# Nanobody substitutions against a thrombospondin-like N-terminal domain-containing protein

The target was a thrombospondin-like N-terminal domain-containing protein from Euteleosteomorpha.

Target sequence: MIYTVCSQCESILPFSGPSIVNHPSSEPVDVLKVLEFQNYPEGVRKTSGFCTNRRASKPDTAYRVAKQVQFSVPTTQLFPGGVFPEDFSILTTVRPKSGLQSFLLSIYNEQGVQQLGVEVGRSPVFLYEDQTGKPAPEDYPLFSTLNLADGKWHRVAISVEKKTVTIIVDCKKKIAKPLLRSDQASVSTNGITVFGTRILDEEVFQGDIQQLLIVPDAKAAYDYCEHYSPDCDTPHGDSLQAQEPEEEVSQPGRMRRVFNCSST

Starting nanobody, numbered sequentially like the target: EVQLVESGGGLVQPGGSLRLSCAASGFTISNSELSWVRQAPGKGLEWVSYIFVSIDYTNYADSVKGRFTISRDNSKNTLYLQMNSLRAEDTASYYCARRAKEGGGYDVWGQGTLVTVSS

Structure prediction before any mutation:
Amino acid sequence: MIYTVCSQCESILPFSGPSIVNHPSSEPVDVLKVLEFQNYPEGVRKTSGFCTNRRASKPDTAYRVAKQVQFSVPTTQLFPGGVFPEDFSILTTVRPKSGLQSFLLSIYNEQGVQQLGVEVGRSPVFLYEDQTGKPAPEDYPLFSTLNLADGKWHRVAISVEKKTVTIIVDCKKKIAKPLLRSDQASVSTNGITVFGTRILDEEVFQGDIQQLLIVPDAKAAYDYCEHYSPDCDTPHGDSLQAQEPEEEVSQPGRMRRVFNCSST
Amino acid sequence: EVQLVESGGGLVQPGGSLRLSCAASGFTISNSELSWVRQAPGKGLEWVSYIFVSIDYTNYADSVKGRFTISRDNSKNTLYLQMNSLRAEDTASYYCARRAKEGGGYDVWGQGTLVTVSS
């Protein structure tokens, strides 16, 4: 018996019978967990999260990402069934450094073509390009009225459903745009996923991040504040944890993650 | 003046080896995606290999896996393709190219260097 769909991201479906058809997993993909942020790899440290005072639960914690730190993982580690959902949500709780303009998440196919990108900054783009090359770059959705890098925490939800992308910021500002992808659009799982940048970009994400989920349900974006990021009585209660990172991590090569994908 | 210039092509016997170079100018390769693409006589373009220089991630077409190695020297701003165990089927013009920041295309191409594998 399966409990209520999508109400709890941490739920593991107790019994899913063998699938006859390749279906996306119903489980949310926790990108930060796959990147092992809970183990505080070099360049990642613990900080206060979005909410420091909750009546019914512990205060939030988050990850502070140092300057010039990026991570990557084979995309099959996010989607071990080999199927990226056609319709989905991306849910993130993030505080980019003020004035930052970088990709938070980039997914490349096996030939090195970027098929997905979530940008944080002023006028962020949602980069989506299916197996046929659609949409073309001039048609990528651009959210020109947003600034996600104003130094504040943001709860950002992105819904991709059919030929529409909708961004929902802070549980209230909602903007929908056409997503001019082909019918049966797909994103390959046979390449690499990069956190914190896009190749050829000089800027790398710096700031605080609490959550980054990919959910195989376009509707999850609309329920983010109720189901994935519950109400908070007091955001930003710890001012010492709100300061921007001042450390610079300097290393040969820019990658902080070993390619070892044996995460058993 | 963004430019890529290939060199190192030539005639080589089957089973032989050859190293191609691709010198970049007008940009630094350290944060680029660079590819080798080849065109056999009378055929279309075939992707061979790419490198994401900043993360040192590489991938190869199945037809060349285990025989070809892409690499670079950031201090010389140069990309390389080491080709071993060459076969007649590897005869082609070899181009290096930079992936465009947006889309799936390439925004900078070299002029190509010819590799002929023949006894």
């Amino acid at each position: 018996m399966i409990y209520t769909v999508c109400s709890q991201c941490e739920s593991i479906l107790p019994f899913s019978g063998p699938s006859i058809v390749n279906h996306p997993s119903s489980e949310p993909v926790d990108v930060l967990k796959v990147l092992e942020f809970q183990n505080y790899p070099e360049g990642v440290r613990k900080t206060s999260g979005f909410c420091t005072n909750r009546r019914a639960s512990k205060p939030d914690t988050a990850y502070r990402v140092a300057k010039q730190v990026q991570f990557s993982v084979p995309t099959t580690q996010l989607f071990p069934g080999g199927v990226f959902p056609e319709d989905f949500s991306i849910l993130t709780t993030v505080r980019p450094k003020s004035g930052l303009q970088s990709f938070l998440l980039s997914i490349y196919n096996e030939q090195g073509v970027q098929q997905l990108g979530v940008e944080v900054g002023r006028s962020p783009v949602f980069l989506y390009e299916d197996q046929t090359g659609k949409p073309a770059p001039e048609d990528y959705p651009l959210f020109s009225t947003l600034n996600l890098a104003d130094g504040k925490w943001h709860r950002v939800a992105i819904s991709v459903e059919k030929k529409t992308v909708t961004i929902i910021v802070d549980c209230k500002k909602k903007i929908a745009k056409p997503l001019l992808r082909s019918d049966q659009a797909s994103v390959s799982t046979n390449g690499i996923t990069v956190f914190g940048t896009r190749i050829l970009d000089e800027e790398v994400f710096q700031g605080d991040i609490q959550q980054l989920l990919i959910v195989p349900d376009a509707k999850a974006a609309y329920d983010y504040c109720e189901h994935y990021s519950p109400d908070c009585d007091t955001p930003h209660g710890d001012s010492l944890q709100a300061q921007e990172p001042e450390e610079e991590v300097s290393q040969p090569g820019r990658m902080r993650r070993v390619f070892n994908c044996s995460s058993t | 003046e963004v430019q890529l210039v290939e060199s190192g092509g030539g005639l080589v016997q089957p089973g032989g080896s050859l190293r191609l170079s691709c010198a970049a100018s007008g940009f630094t390769i350290s944060n680029s995606e660079l590819s080798w693409v080849r065109q056999a006589p009378g055929k279309g373009l075939e992707w061979v290999s790419y490198i994401f220089v900043s993360i040192d991630y590489t991938n190869y077409a199945d037809s060349v896996k285990g025989r070809f190695t892409i690499s670079r020297d950031n201090s010389k701003n140069t990309l390389y393709l080491q080709m071993n165990s060459l076969r007649a089927e590897d005869t082609a013009s070899y181009y290096c190219a930079r992936r465009a920041k947006e889309g799936g295309g390439y925004d900078v191409w070299g002029q190509g260097t010819l590799v002929t594998v023949s006894s």

All structures and binding outcomes here came from prediction, and none was measured.

## Trial 1: R99K and G103S

With R99K and G103S in CDR3 of the starting design, the first template, predicted affinity was far lower. R99 had hydrogen-bonded to the backbone of target Q111, while G103 grazed target V113, E129, P137 and Y140. The variant could not be placed reliably. Lysine may not reproduce arginine's bonding geometry, or serine may have crowded the loop.

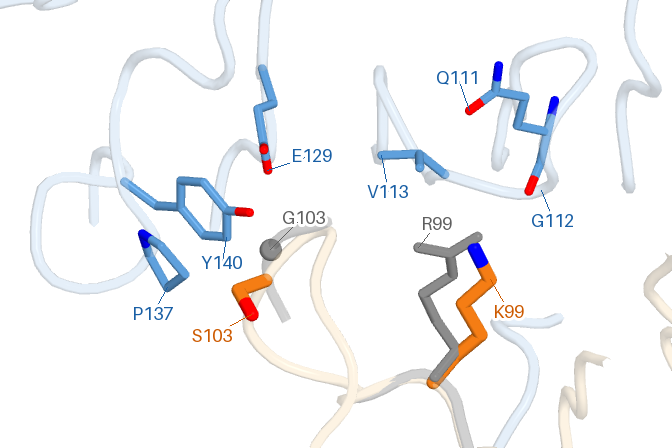
R99K and G103S overlaid on the template's pose near target Q111, V113 and Y140, with old side chains gray, new ones orange and target residues blue. Each close-up shows one of several predicted models, with close polar atoms joined by dashes; only those that persist from model to model count as bonds in the text.

## Trial 2: N59S and R98D

N59S in CDR2 and R98D in CDR3 sent computed binding sharply down, leaving no dependable pose. N59 had hydrogen-bonded to the backbone of target E110, which the shorter serine might not reach. R98 had no consistent target contact, but reversing its charge could have disturbed CDR3.

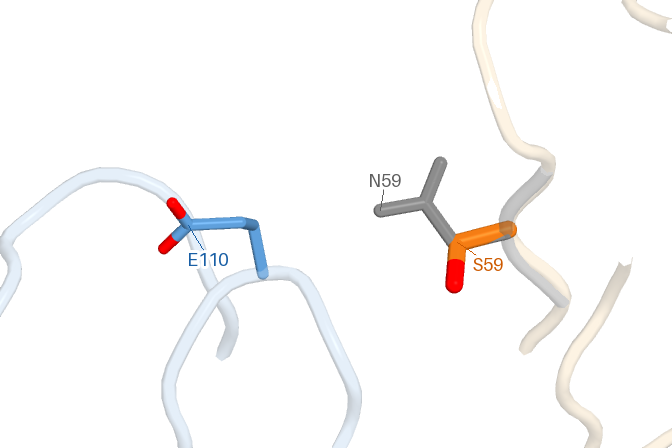
N59S overlaid on the template's pose beside target E110.

## Trial 3: Y50N and R98L

The predicted effect of Y50N in CDR2 with R98L was strongly negative. Y50 had rested against target Q111 and G112, and a small, polar asparagine would offer that loop much less surface. The variant's placement was uncertain, and the loss of R98 may also have mattered.

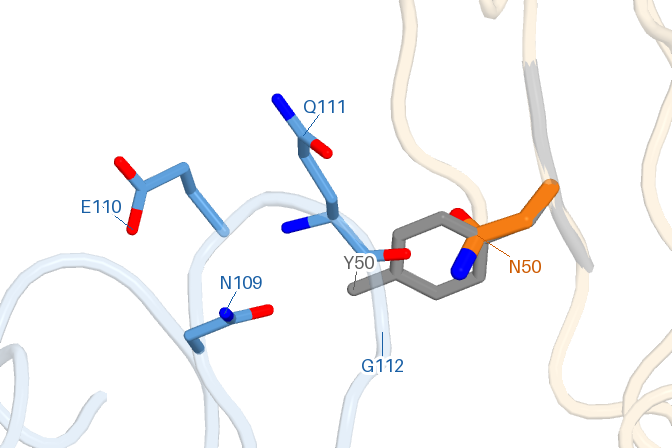
Y50N overlaid on the template's pose beside target N109 through G112.

## Trial 4: E33T and G104S

With E33T in CDR1 and G104S in CDR3, predicted affinity was higher. E33 had lain against target G112, whereas T33 lightly touched target I199 and L200. Removing a charge near these hydrophobic residues plausibly helped. G104 had only skimmed target V113 and E129, but S104 pressed against V113 and hydrogen-bonded to E129 through its own backbone. Binder R99 also gained contact with V113. Either substitution could have driven the gain, and both entered the template.

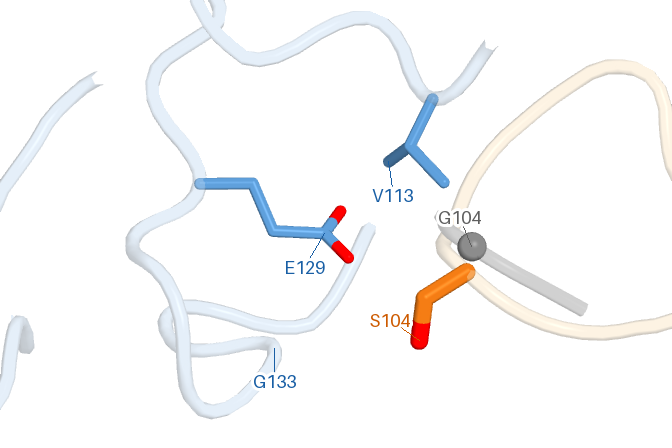
G104S with target V113, E129 and G133.

## Trial 5: N31L and Y57L

Computed binding fell steeply with N31L in CDR1 and Y57L in CDR2. Like the residues they replaced, L31 brushed target L200 and L57 leaned on target I192. The pose moved, bringing binder R99 against target G112 and taking framework W47 away from target E110. These modest contact changes did not explain so large a loss.

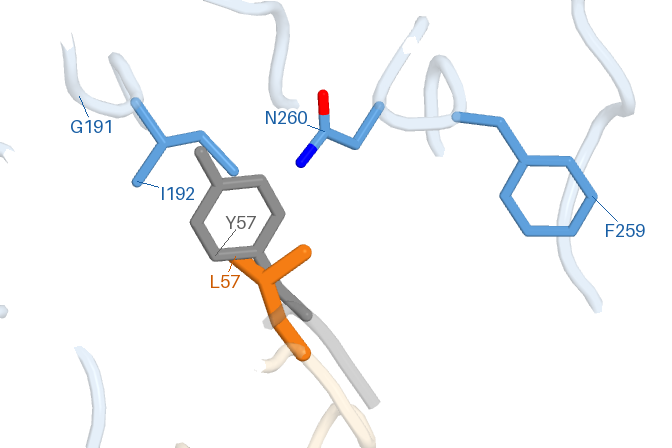
Y57L with target G191, I192, F259 and N260.

## Trial 6: F52L and Y57S

F52L and Y57S, both in CDR2, had a strongly negative predicted effect. F52 had sat against target Y108, G112, I192 and I199, with Y57 also covering I192. No credible pose emerged, perhaps because removing both rings left too little to cover this largely hydrophobic patch.

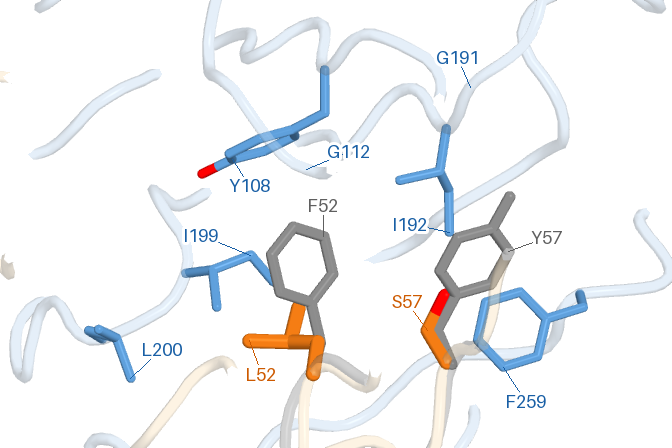
F52L and Y57S overlaid on the template's pose near target Y108, I192 and I199.

## Trial 7: F52Y and G103A

Predicted affinity was much lower for F52Y with G103A, and the complex could not be modelled with confidence. Tyrosine would bring a hydroxyl toward target Y108, I192 and I199, and burying one without a bonding partner is costly. Alternatively, even alanine's methyl may have been too much where binder G103 passed target P137 and Y140.

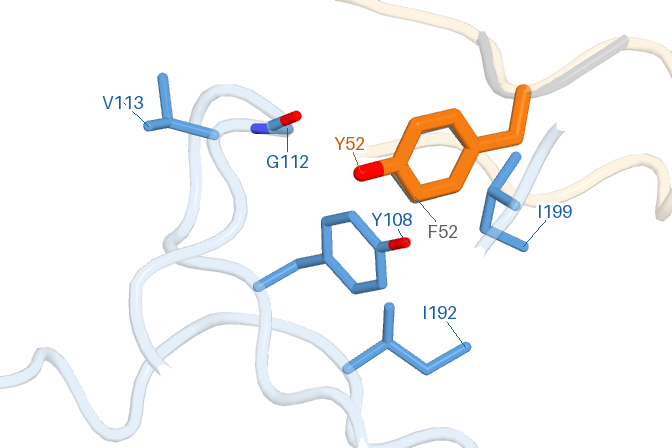
F52Y overlaid on the template's pose near target Y108, I192 and I199.

## Trial 8: R99Y and S104A

R99Y and S104A in CDR3 drove computed binding far down, with no trustworthy pose. Both original residues had touched target V113, with R99 bonding to the backbone of target Q111 and S104 to target E129. Alanine could in principle keep the latter bond, which used the binder's backbone. That made the rigid tyrosine a plausible, though unproven, cause.

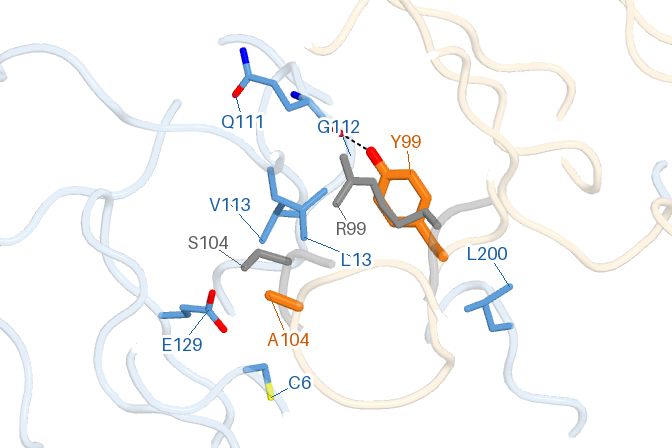
R99Y and S104A with target Q111, V113 and E129.

## Trial 9: S54P and K101R

For S54P in CDR2 with K101R in CDR3, the predicted effect was markedly negative. The backbone of S54 had hydrogen-bonded to target R257, whereas P54 lay against target I199. R101 kept the salt bridge to target D201 and added a bond to the backbone of target L200, but also pressed against the like-charged target R198.

In the shifted pose, binder N31 and Y50 gained hydrogen bonds, while binder W47, F52 and I55 lost contact with target E110, G112 and I199, respectively. The new bonds apparently did not compensate, and proline may have strained CDR2.

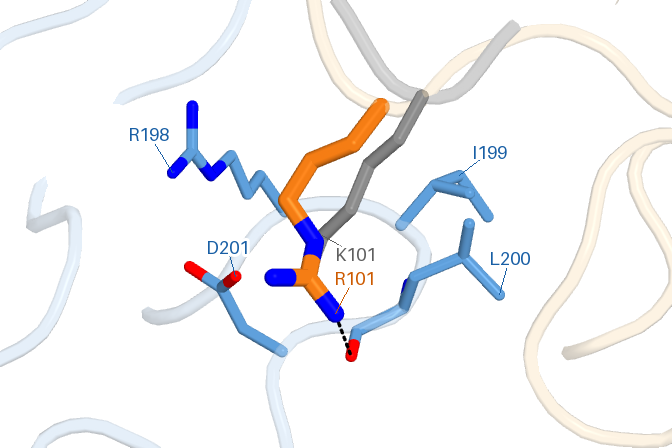
K101R with target R198 through D201.

## Trial 10: I55V and G103L

Combining I55V in CDR2 with G103L left predicted affinity far lower and the pose unresolved. I55 had nestled against target I199, M255 and R257, and valine would shorten its reach. Leucine added bulk where binder G103 ran close to the target, so a gap and a clash were both possible.

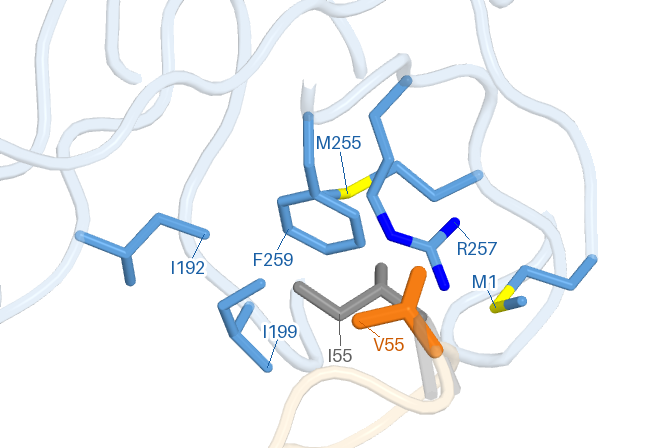
I55V overlaid on the template's pose near target I199, M255 and R257.

## Trial 11: Y50F and R99Q

Computed binding went up with Y50F and R99Q. F50 lay along target E110, Q111 and G112 just as tyrosine had, suggesting that the ring mattered and the hydroxyl was dispensable. Q99 preserved the hydrogen bond to the backbone of Q111 but no longer leaned on target V113, and binder K101 lost its salt bridge to target D201. The contacts did not account for the gain. Both substitutions were carried into the template.

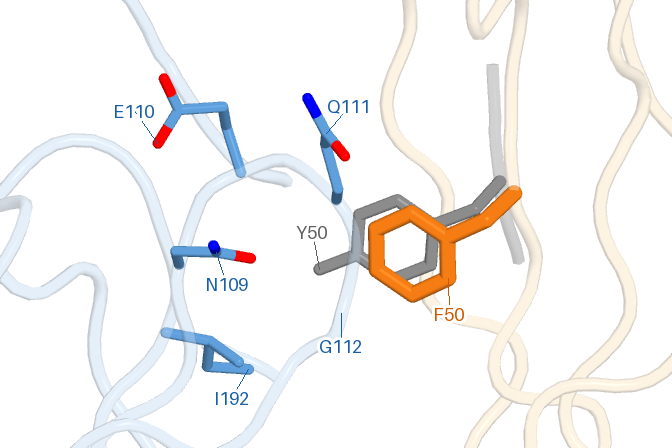
Y50F with target N109 through G112 and I192.

## Trial 12: S32T and I55V

S32T in CDR1, paired with I55V, had a large negative predicted effect. Position 32 grazed target L200 before and after. V55 gave up isoleucine's contacts with target I199 and M255 and only skimmed target F259. Binder K101 regained its salt bridge to target D201 and contact with L200, and binder E102 settled against target R198. The lost hydrophobic contact may have outweighed these additions.

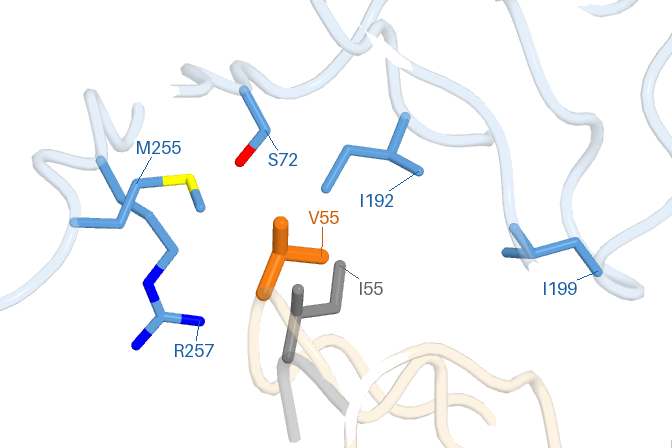
I55V with target S72, I192, I199, M255 and R257.

## Trial 13: F52L and I55V

Predicted affinity dropped a long way with F52L and I55V. L52 still met target Y108 and I199 but lost target G112, while V55 left I199 and M255 for target S72. As the pose moved, binder N31 and Y57 bonded to the backbones of target D201 and N190, but binder S104 lost its bond to target E129. Shrinking neighboring hydrophobic side chains probably loosened the fit of CDR2.

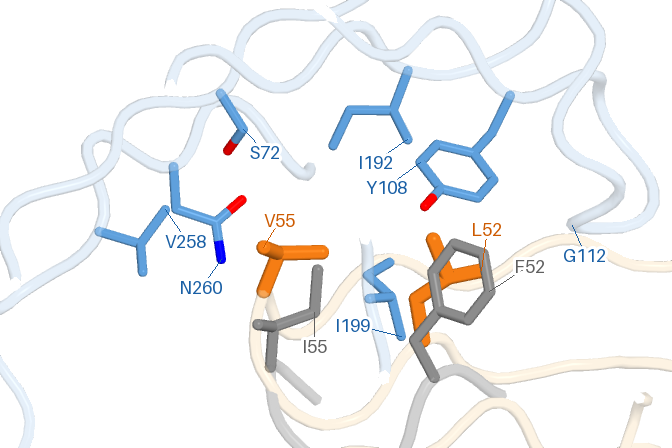
F52L and I55V with target S72, Y108, G112 and I199.

## Trial 14: T33I and Q99R

T33I with Q99R made predicted affinity much higher. T33 had only brushed target L200, but I33 fitted against target Y108, G112 and I199, a good match for a branched hydrocarbon side chain. The restored R99 hydrogen-bonded to the backbones of target Q111 and G112 and lay against G112, V113 and I199.

The pose shifted, and binder N31 now rested on L200, formed a backbone-to-backbone hydrogen bond with it, and bonded to the backbone of target D201. Binder W47, F52 and I55 lost contact with target E110, G112 and I199, respectively. Arginine had made fewer contacts in earlier templates, so the new surroundings may have let it do more. Both substitutions joined the template.

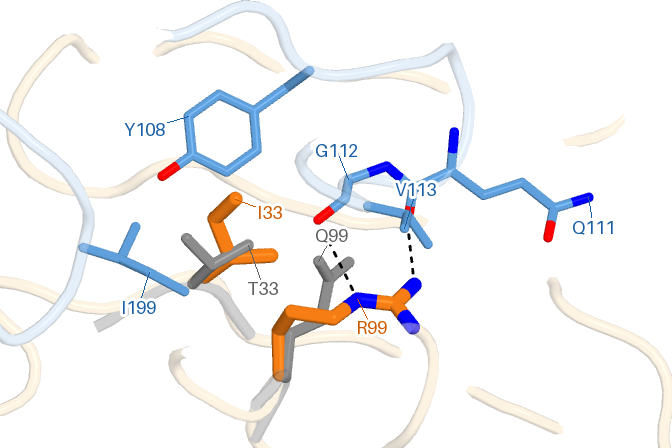
T33I and Q99R near target Y108, G112 and I199, with the old binder overlaid on the new pose.

## Trial 15: I33K and N59D

The predicted effect of I33K and N59D was heavily negative, and no reliable pose remained. Lysine would put a charge where I33 had met target Y108 and I199. Aspartate lacks the amide hydrogens with which N59 could bond to the backbone of target E110, and it might also repel that glutamate.

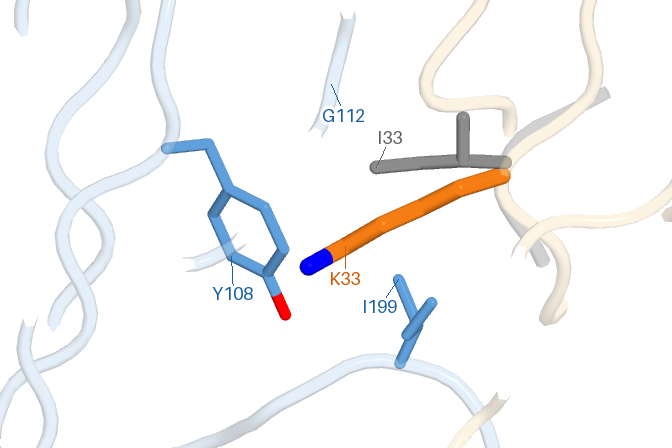
I33K overlaid on the template's pose near target Y108, G112 and I199.

## Trial 16: Y57W and G103W

Y57W and G103W brought computed binding down substantially. W57 spread beyond target I192 to Y108, G112 and G191. The backbone of G103 had hydrogen-bonded to target Y140, but W103 found no lasting contact. Binder I33, F52 and I55 gained contacts as the pose moved, while binder N31 lost its hold on target L200 and D201. The added bulk seemed to displace the nanobody.

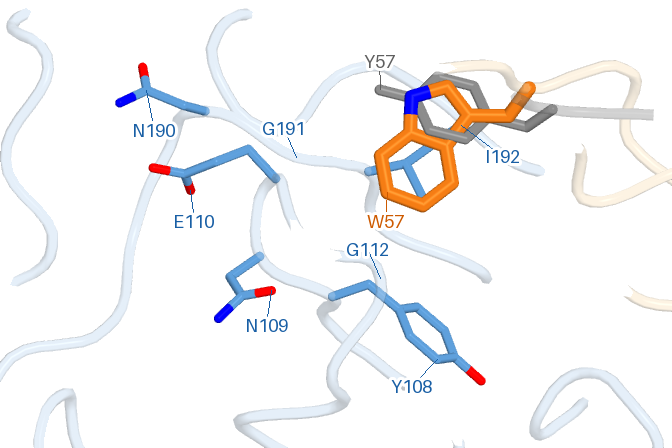
Y57W with target Y108, G112, G191 and I192.

## Trial 17: I33Y and F50V

With I33Y and F50V, predicted affinity was far lower. Y33 kept target Y108 but traded G112 and I199 for L200, and V50 retained only target Q111. In the altered pose, binder W47 and F52 regained target E110 and G112, but binder N31 again lost its bonds to L200 and D201. Tyrosine may have been too large, valine too small, or both.

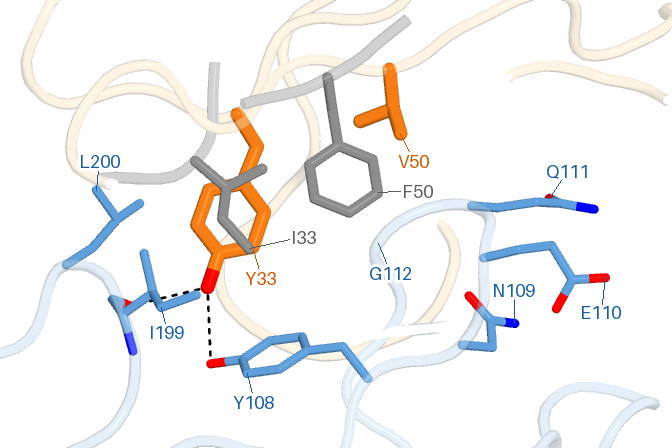
I33Y and F50V with target Y108 through G112, I199 and L200.

## The final design

The best design came from trial 14. It differed from the start by E33I, Y50F and G104S, with a confidently modelled interface and much higher predicted affinity.

Final nanobody: EVQLVESGGGLVQPGGSLRLSCAASGFTISNSILSWVRQAPGKGLEWVSFIFVSIDYTNYADSVKGRFTISRDNSKNTLYLQMNSLRAEDTASYYCARRAKEGSGYDVWGQGTLVTVSS

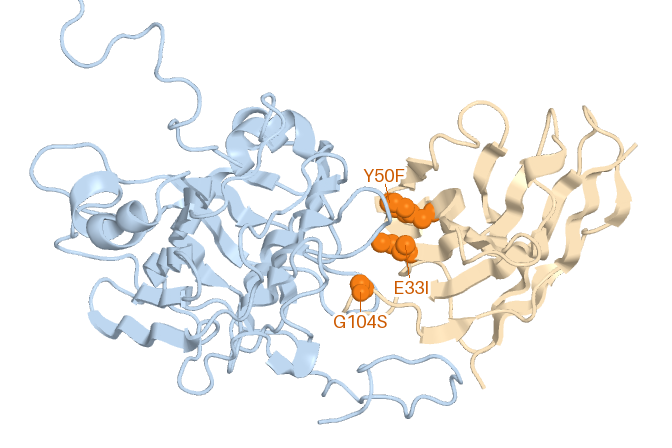
The final complex, with the target pale blue, the binder pale orange and side chains that differ from the start as orange spheres.

## What the predictions favored

Substitutions were always tested in pairs, so preferences at single positions remain inferences. The predictions favored hydrophobic cover for target Y108, I192, V194 and I199, supplied by binder I33, F52, I55 and Y57. Along target E110 to G112, they favored a ring at binder position 50 and hydrogen bonds from N59 and R99 to the target's backbone. Glutamine also supplied such a bond at 99, though the best design used arginine.

Binder N31 held the backbone of target L200 and D201, while binder K101 and E102 formed salt bridges with target D201 and R198. Small residues suited the next stretch of CDR3, where the backbones of G103 and S104 bonded to target Y140 and E129.

The predictions argued against charge or a large ring at binder position 33, smaller side chains at 50, 52, 55 or 57, and replacing G103. They also gave little reason to chase extra contacts at the expense of existing ones, since several variants added hydrogen bonds or hydrophobic contact yet had far lower predicted affinity.